Designing a nanobody against a VRR-NUC domain protein

Our target is a VRR-NUC domain-containing protein from Bacillota, and the sequence used here may be just one domain of it. The site lies mostly toward the C-terminal end, where a short strand runs through a loop into a helix.

Target: MLEREVEKYFKEQVENTSSYCLKFTSPGTRGVPDRIVVSDRGVFFVELKRPKGGRLSPWQRRWRKKFRDLGHEVIVIHDKEGVDDFVNCYLA

Starting nanobody: QVQLQESGGGTVQPGGSLKLSCSAAPERGIIIYSMGWFRQAPGQEREFVAGIRWVSRSTYYADSVKGRFTISRDNAMNAVYLQMNSVKAEDTAVYYCAAGTTLGFSSSSDEYDYWGQGTQVTVSS

Numbering runs sequentially along each chain and follows no antibody scheme. All structures here are predictions, and every outcome is inferred from them, with nothing measured.

At the outset, the binder's CDR3 lies along the target strand at Val76 and His78, CDR2 faces the target's Asp79, Glu81 and Asp85, and CDR1 reaches its Tyr90. Every substitution is in the binder. Each candidate is built from, and compared with, the best design so far, which we call the parent.

1. We begin in CDR3 with T102E+L103F. Thr102 rests against the target's Val76 and His78, while Leu103 forms backbone hydrogen bonds with both and contacts target Ile77, Gly82 and Phe86. Predicted binding is much stronger, and this candidate becomes the parent. Glu102 makes a salt bridge to target Arg64 and a hydrogen bond to His78. Phe103 keeps leucine's contacts and extends to the target's Ile75, Asp85 and Tyr90. Charge pairing and a fuller hydrophobic fit may both contribute.

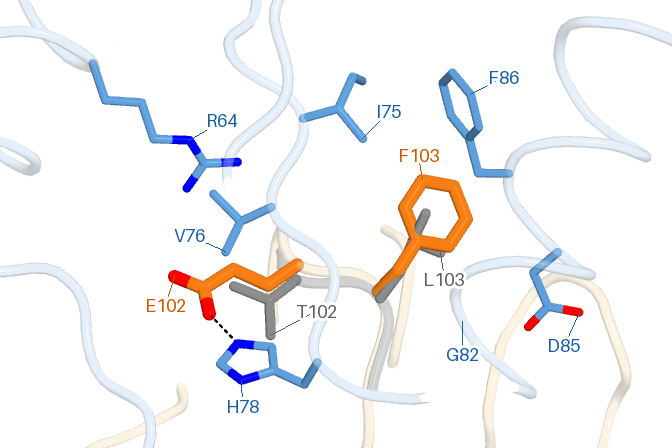
T102E+L103F beside target Arg64, Val76, His78 and Phe86, with old side chains in gray, new ones in orange and target residues in blue. Only one of the repeated predictions is pictured each time, with dashes for its possible hydrogen bonds; some don't hold up in repeat predictions, and the text doesn't count them.

2. Now take Y33I+E111A. In CDR1, Tyr33 lies against target Tyr90 and hydrogen-bonds to it; in CDR3, Glu111 has a salt bridge to target Arg55. The candidate underperforms badly in silico. Neither new residue keeps a steady hold on the target, although binder Thr101 gains a hydrogen bond to target Arg68. Giving up both polar interactions with little in return may be the cost.

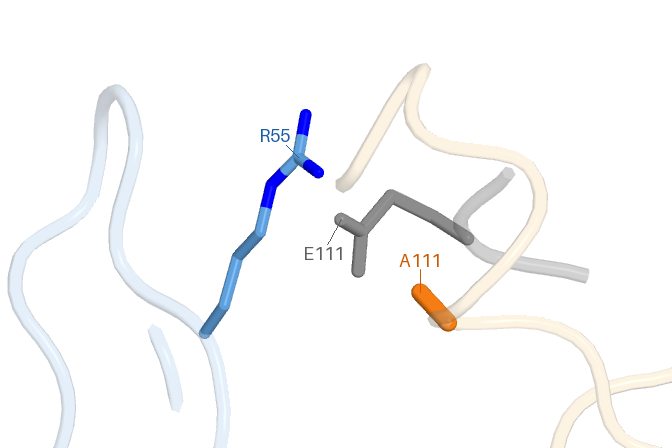
E111A, shown with target Arg55.

3. S108D+D110R changes the charges in CDR3. Ser108 has no lasting contact with the target, and Asp110 only grazes its Arg55. Predicted binding is improved, so both substitutions carry forward. Yet Asp108 makes no stable contact either, and Arg110 puts a positive charge near the positive Arg55. The contacts do not explain this gain.

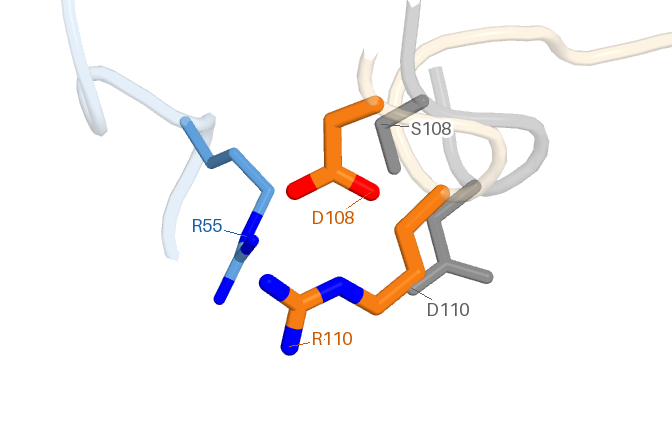
D110R+S108D near target Arg55.

4. With S56R+T101Y, we replace small hydroxyl residues with large ones. Ser56 in CDR2 hydrogen-bonds to target Glu81, and Thr101 in CDR3 to target Arg64, partly through its backbone. The pair is predicted to destabilize the complex severely, and the binder can no longer be placed reliably. Arginine might seem a natural partner for glutamate, but either bulky newcomer could be too large for its position.

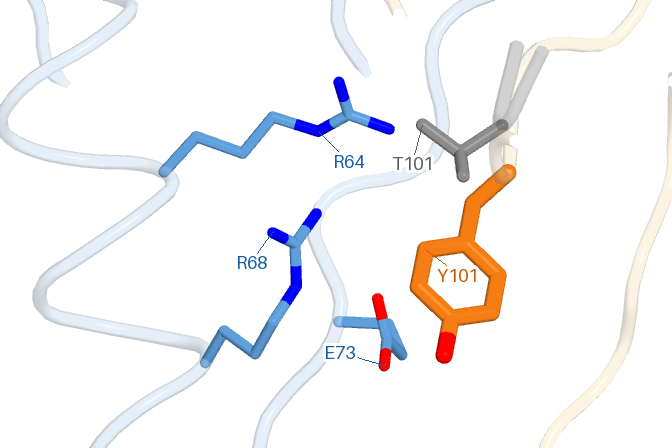
T101Y with target Arg64, Arg68 and Glu73.

5. Next comes I31T+E102G. Ile31 in CDR1 brushes target Tyr90, while Glu102 engages the target's Arg64, Val76 and His78. Here predicted binding is far weaker. Thr31 just reaches target Glu73, and Gly102 only skims Arg64 and Val76. The glycine is the likelier cause, since it removes the side chain's interactions and may loosen the loop.

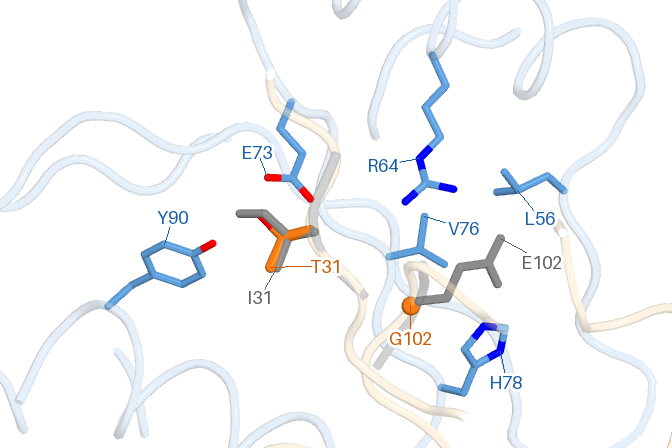
E102G+I31T among target Arg64, Glu73, Val76, His78 and Tyr90.

6. E102P+F103H alters the CDR3 segment that bridges to target Arg64, pairs with the strand and covers the patch around target Phe86. By the score, it is far inferior to the parent, and no trustworthy binding mode emerges. Proline removes the charge and constrains the backbone, while histidine brings polarity to a largely hydrophobic surface. Either could upset the fit.

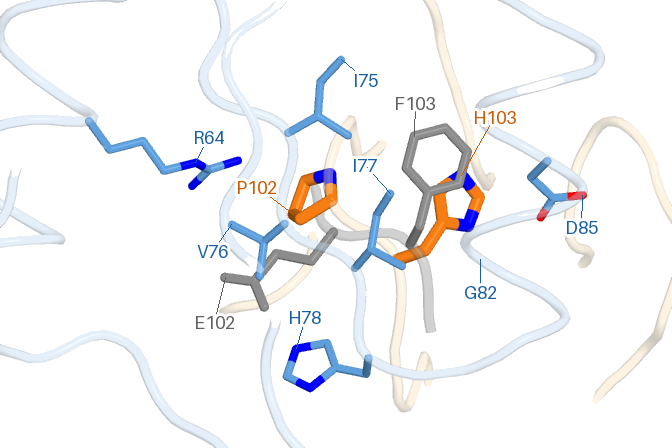
F103H+E102P with target Arg64, Ile75, Val76, Ile77 and His78.

7. Consider F103M+E111R, which replaces the ring on that patch and reverses the charge paired with target Arg55. Predicted binding is essentially unchanged, and we keep the parent. Met103 retains the backbone hydrogen bonds and contacts with target Ile77, Asp85 and Phe86. Arg111 turns to hydrogen-bond with target His78, and the backbone of binder Phe105 bonds to target Asp79, while Glu102 loses its bridge to Arg64. Gains may offset losses, but an aromatic ring at 103 appears optional.

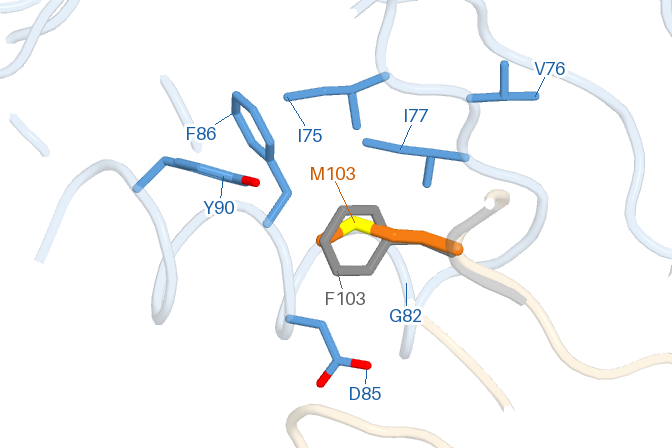
F103M with target Ile75, Ile77, Asp85, Phe86 and Tyr90.

8. In R110Y+E111I, we remove both charges near target Arg55: Arg110, which sits close to it, and Glu111, which pairs with it. The candidate performs about as well as the parent in silico and is not adopted. Tyr110 leans on Arg55, and Ile111 lightly touches target His78. The salt bridge seems dispensable, at least when the neighboring like charge goes too.

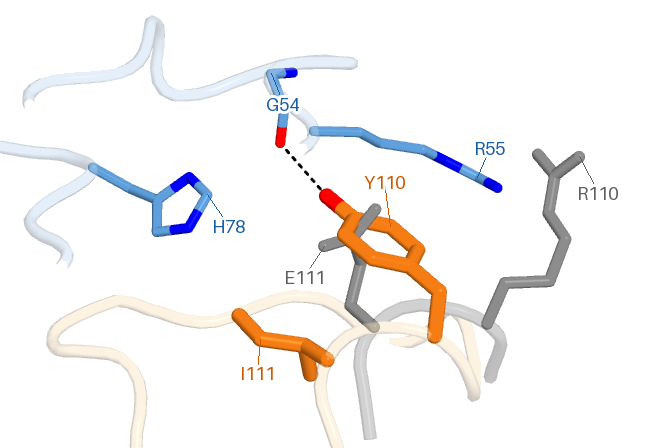
R110Y+E111I beside target Gly54, Arg55 and His78.

9. S56R+E102H changes Ser56, a partner of target Glu81, together with Glu102, a partner of target Arg64 and His78. Predicted binding is sharply reduced, and the binder's position becomes uncertain. Histidine cannot supply glutamate's negative charge. However, both candidates carrying Arg56 have lost a reliable placement, so the arginine could be responsible on its own.

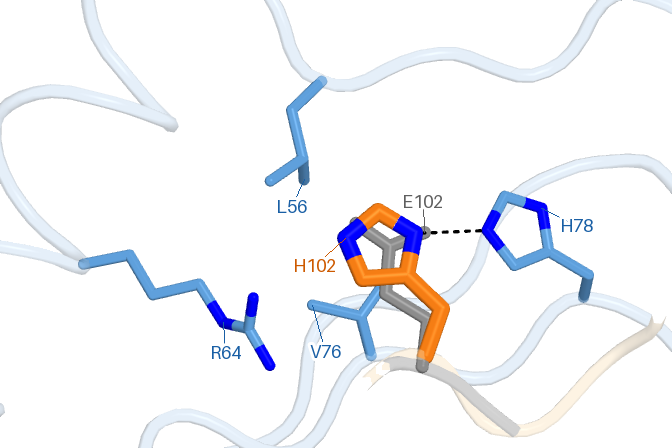
E102H with target Leu56, Arg64, Val76 and His78.

10. We turn to Y33T+G104N. Tyr33 holds target Tyr90, and Gly104 in CDR3 sits at the fringe of target His78 and Asp79. The score hardly distinguishes this candidate from the parent, which stays. Thr33 falls out of contact and Phe103 loses Tyr90, but Asn104 settles against His78, and binder Ile31 against target Glu73 and Tyr90. These new contacts may compensate for the missing tyrosine.

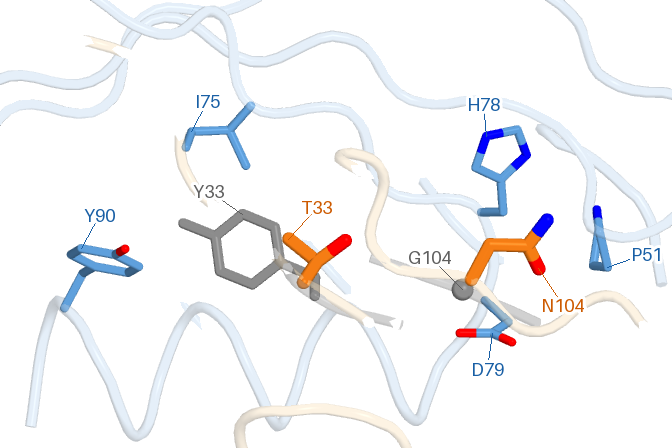
G104N+Y33T with target Ile75, His78, Asp79 and Tyr90.

11. I30T+V55A shrinks hydrophobic side chains. Ile30 in CDR1 lies against target Arg68, and Val55 in CDR2 against target Asp85. This candidate is predicted to destabilize the complex considerably. Ala55 still meets Asp85, but Thr30 loses touch with the target. Thr101 also drops a hydrogen bond to target Arg64, while Asp108 gains a bridge to target Arg55. Reduced packing at the edges is a plausible cause.

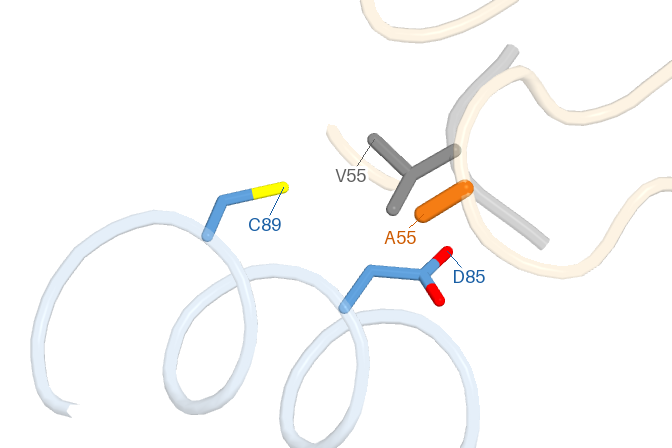
V55A next to target Asp85 and Cys89.

12. Y33V+Y114F replaces the tyrosine bonded to target Tyr90 and a CDR3 tyrosine that grazes target Arg68. Predicted binding is weaker. Neither replacement stays in contact, although binder Ile31 meets Tyr90, Thr101 bonds to Arg68, and Asp108 pairs with target Arg55. Losing Tyr33 may contribute, though the threonine candidate shows that its loss can be absorbed.

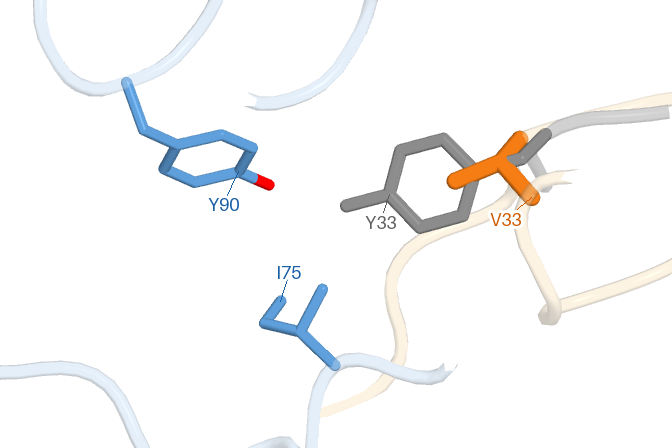
Y33V with target Ile75 and Tyr90.

13. R53A+S58R moves an arginine within CDR2. Arg53 forms salt bridges with target Asp79 and Glu81, and Ser58 hydrogen-bonds to Glu81. In silico, the candidate underperforms by a wide margin, with no dependable docked structure. Net charge is conserved, which suggests that this acidic patch needs the charge in the right place, a small residue at 58, or both.

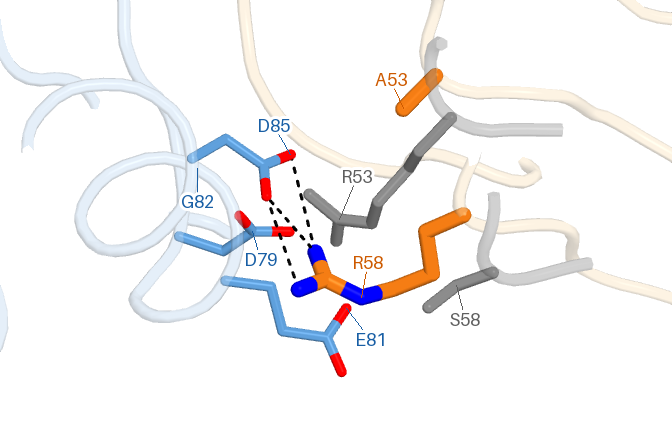
R53A+S58R facing target Asp79, Glu81, Gly82 and Asp85.

14. F103Y+E111L adds a hydroxyl to the ring on the target's hydrophobic patch and removes the partner of target Arg55. Predicted binding is greatly reduced. Tyr103 keeps the phenylalanine's contacts, Leu111 skims target Gly54 and His78, and Arg110 rests against Arg55. Meanwhile, Glu102 loses its bridge to Arg64, and Tyr33 its packing with Tyr90. Since other candidates tolerate losing Glu111, a poorly accommodated hydroxyl is a reasonable but unproven explanation.

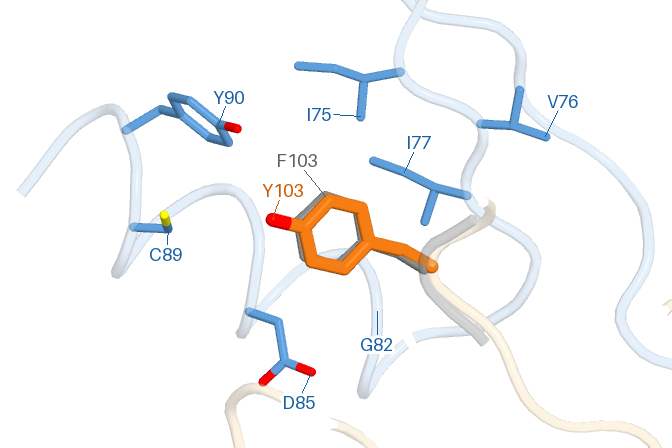
F103Y with target Ile75, Ile77, Gly82, Asp85 and Tyr90.

15. Y33K+E111S again replaces the binder's partners for target Tyr90 and Arg55. The candidate is superior by the score and becomes the parent. Lys33 forms a salt bridge with target Glu73, while Ser111 only brushes Arg55, and binder Tyr60 loses its hydrogen bond to target Glu81. The new charge pair probably helps: lysine finds a partner where isoleucine, threonine and valine found none. We cannot separate its effect from the serine's.

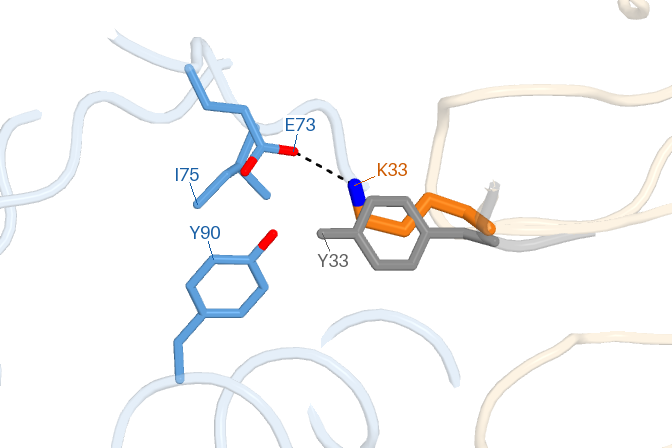
Y33K with target Glu73, Ile75 and Tyr90.

16. Now we make I31S+S58D. Ile31 lightly touches target Glu73 and Tyr90, and Ser58 hydrogen-bonds to target Glu81. Predicted binding is much weaker. Ser31 stays peripheral, but Asp58 disengages, Ser56 loses its bond to Glu81, and Arg53 no longer lies snugly against that residue. Repulsion between the aspartate and Glu81 could account for this disruption.

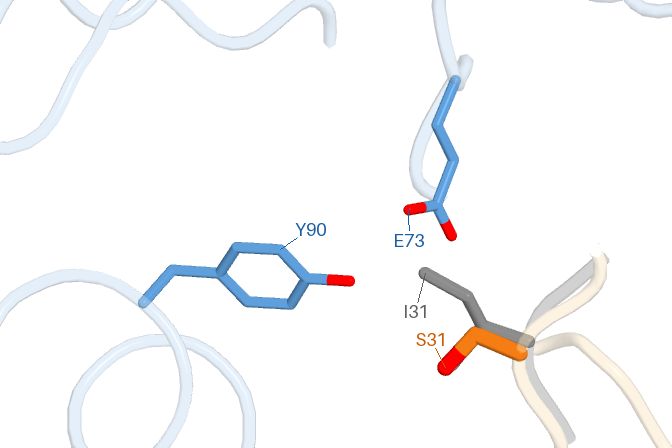
I31S near target Glu73 and Tyr90.

17. I31S+R110N pairs the same change beside target Glu73 and Tyr90 with removal of the positive charge near target Arg55. Predicted binding is about the same, so the parent stands. Ser31 and Asn110 make only glancing contacts with those residues. Serine appears tolerated at 31, which points to Asp58 as the main problem in the previous candidate, and arginine seems unnecessary at 110.

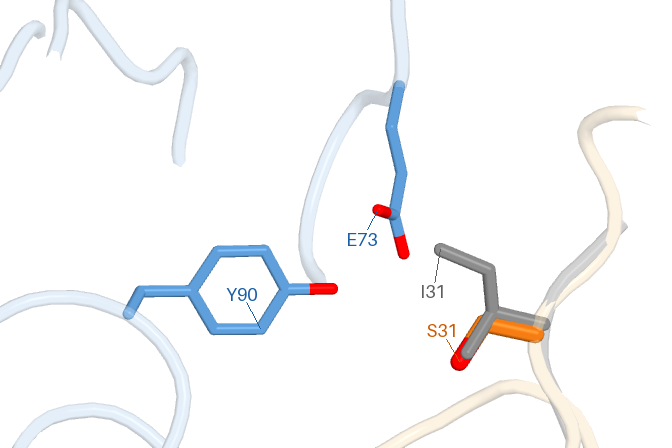
I31S beside target Glu73 and Tyr90.

The best design overall is candidate 15, carrying Y33K+T102E+L103F+S108D+D110R+E111S. Its modelled interface is confident, and its predicted binding is far stronger than that of the starting nanobody.

Final nanobody: QVQLQESGGGTVQPGGSLKLSCSAAPERGIIIKSMGWFRQAPGQEREFVAGIRWVSRSTYYADSVKGRFTISRDNAMNAVYLQMNSVKAEDTAVYYCAAGTEFGFSSDSRSYDYWGQGTQVTVSS

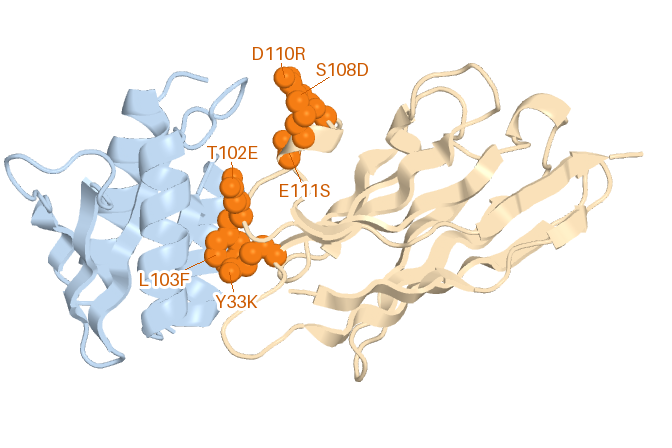
The final complex, with the target in pale blue, the binder in pale orange and side chains that differ from the start as orange spheres.

So what does this target want? Because substitutions came in pairs, individual preferences remain inferences. At the center, the predictions favor a CDR3 backbone paired with target Val76 and His78, and a large nonpolar side chain at binder position 103 over target Ile77 and Phe86. Phenylalanine serves well and methionine appears tolerated, whereas candidates with histidine or tyrosine fare poorly. Next door, they favor Glu102 over glycine, proline or histidine, with a small Thr101 also reaching target Arg64.

In CDR2, they favor Arg53 against the target's Asp79 and Glu81, supported by small hydrogen-bonding serines at 56 and 58. Avoid arginine at either serine position, and an acid at 58. At the edges, they favor binder Lys33 opposite target Glu73, and caution against shrinking binder Ile30 and Val55 together. Binder positions 31, 110 and 111 look more permissive, and a salt bridge to target Arg55 appears unnecessary.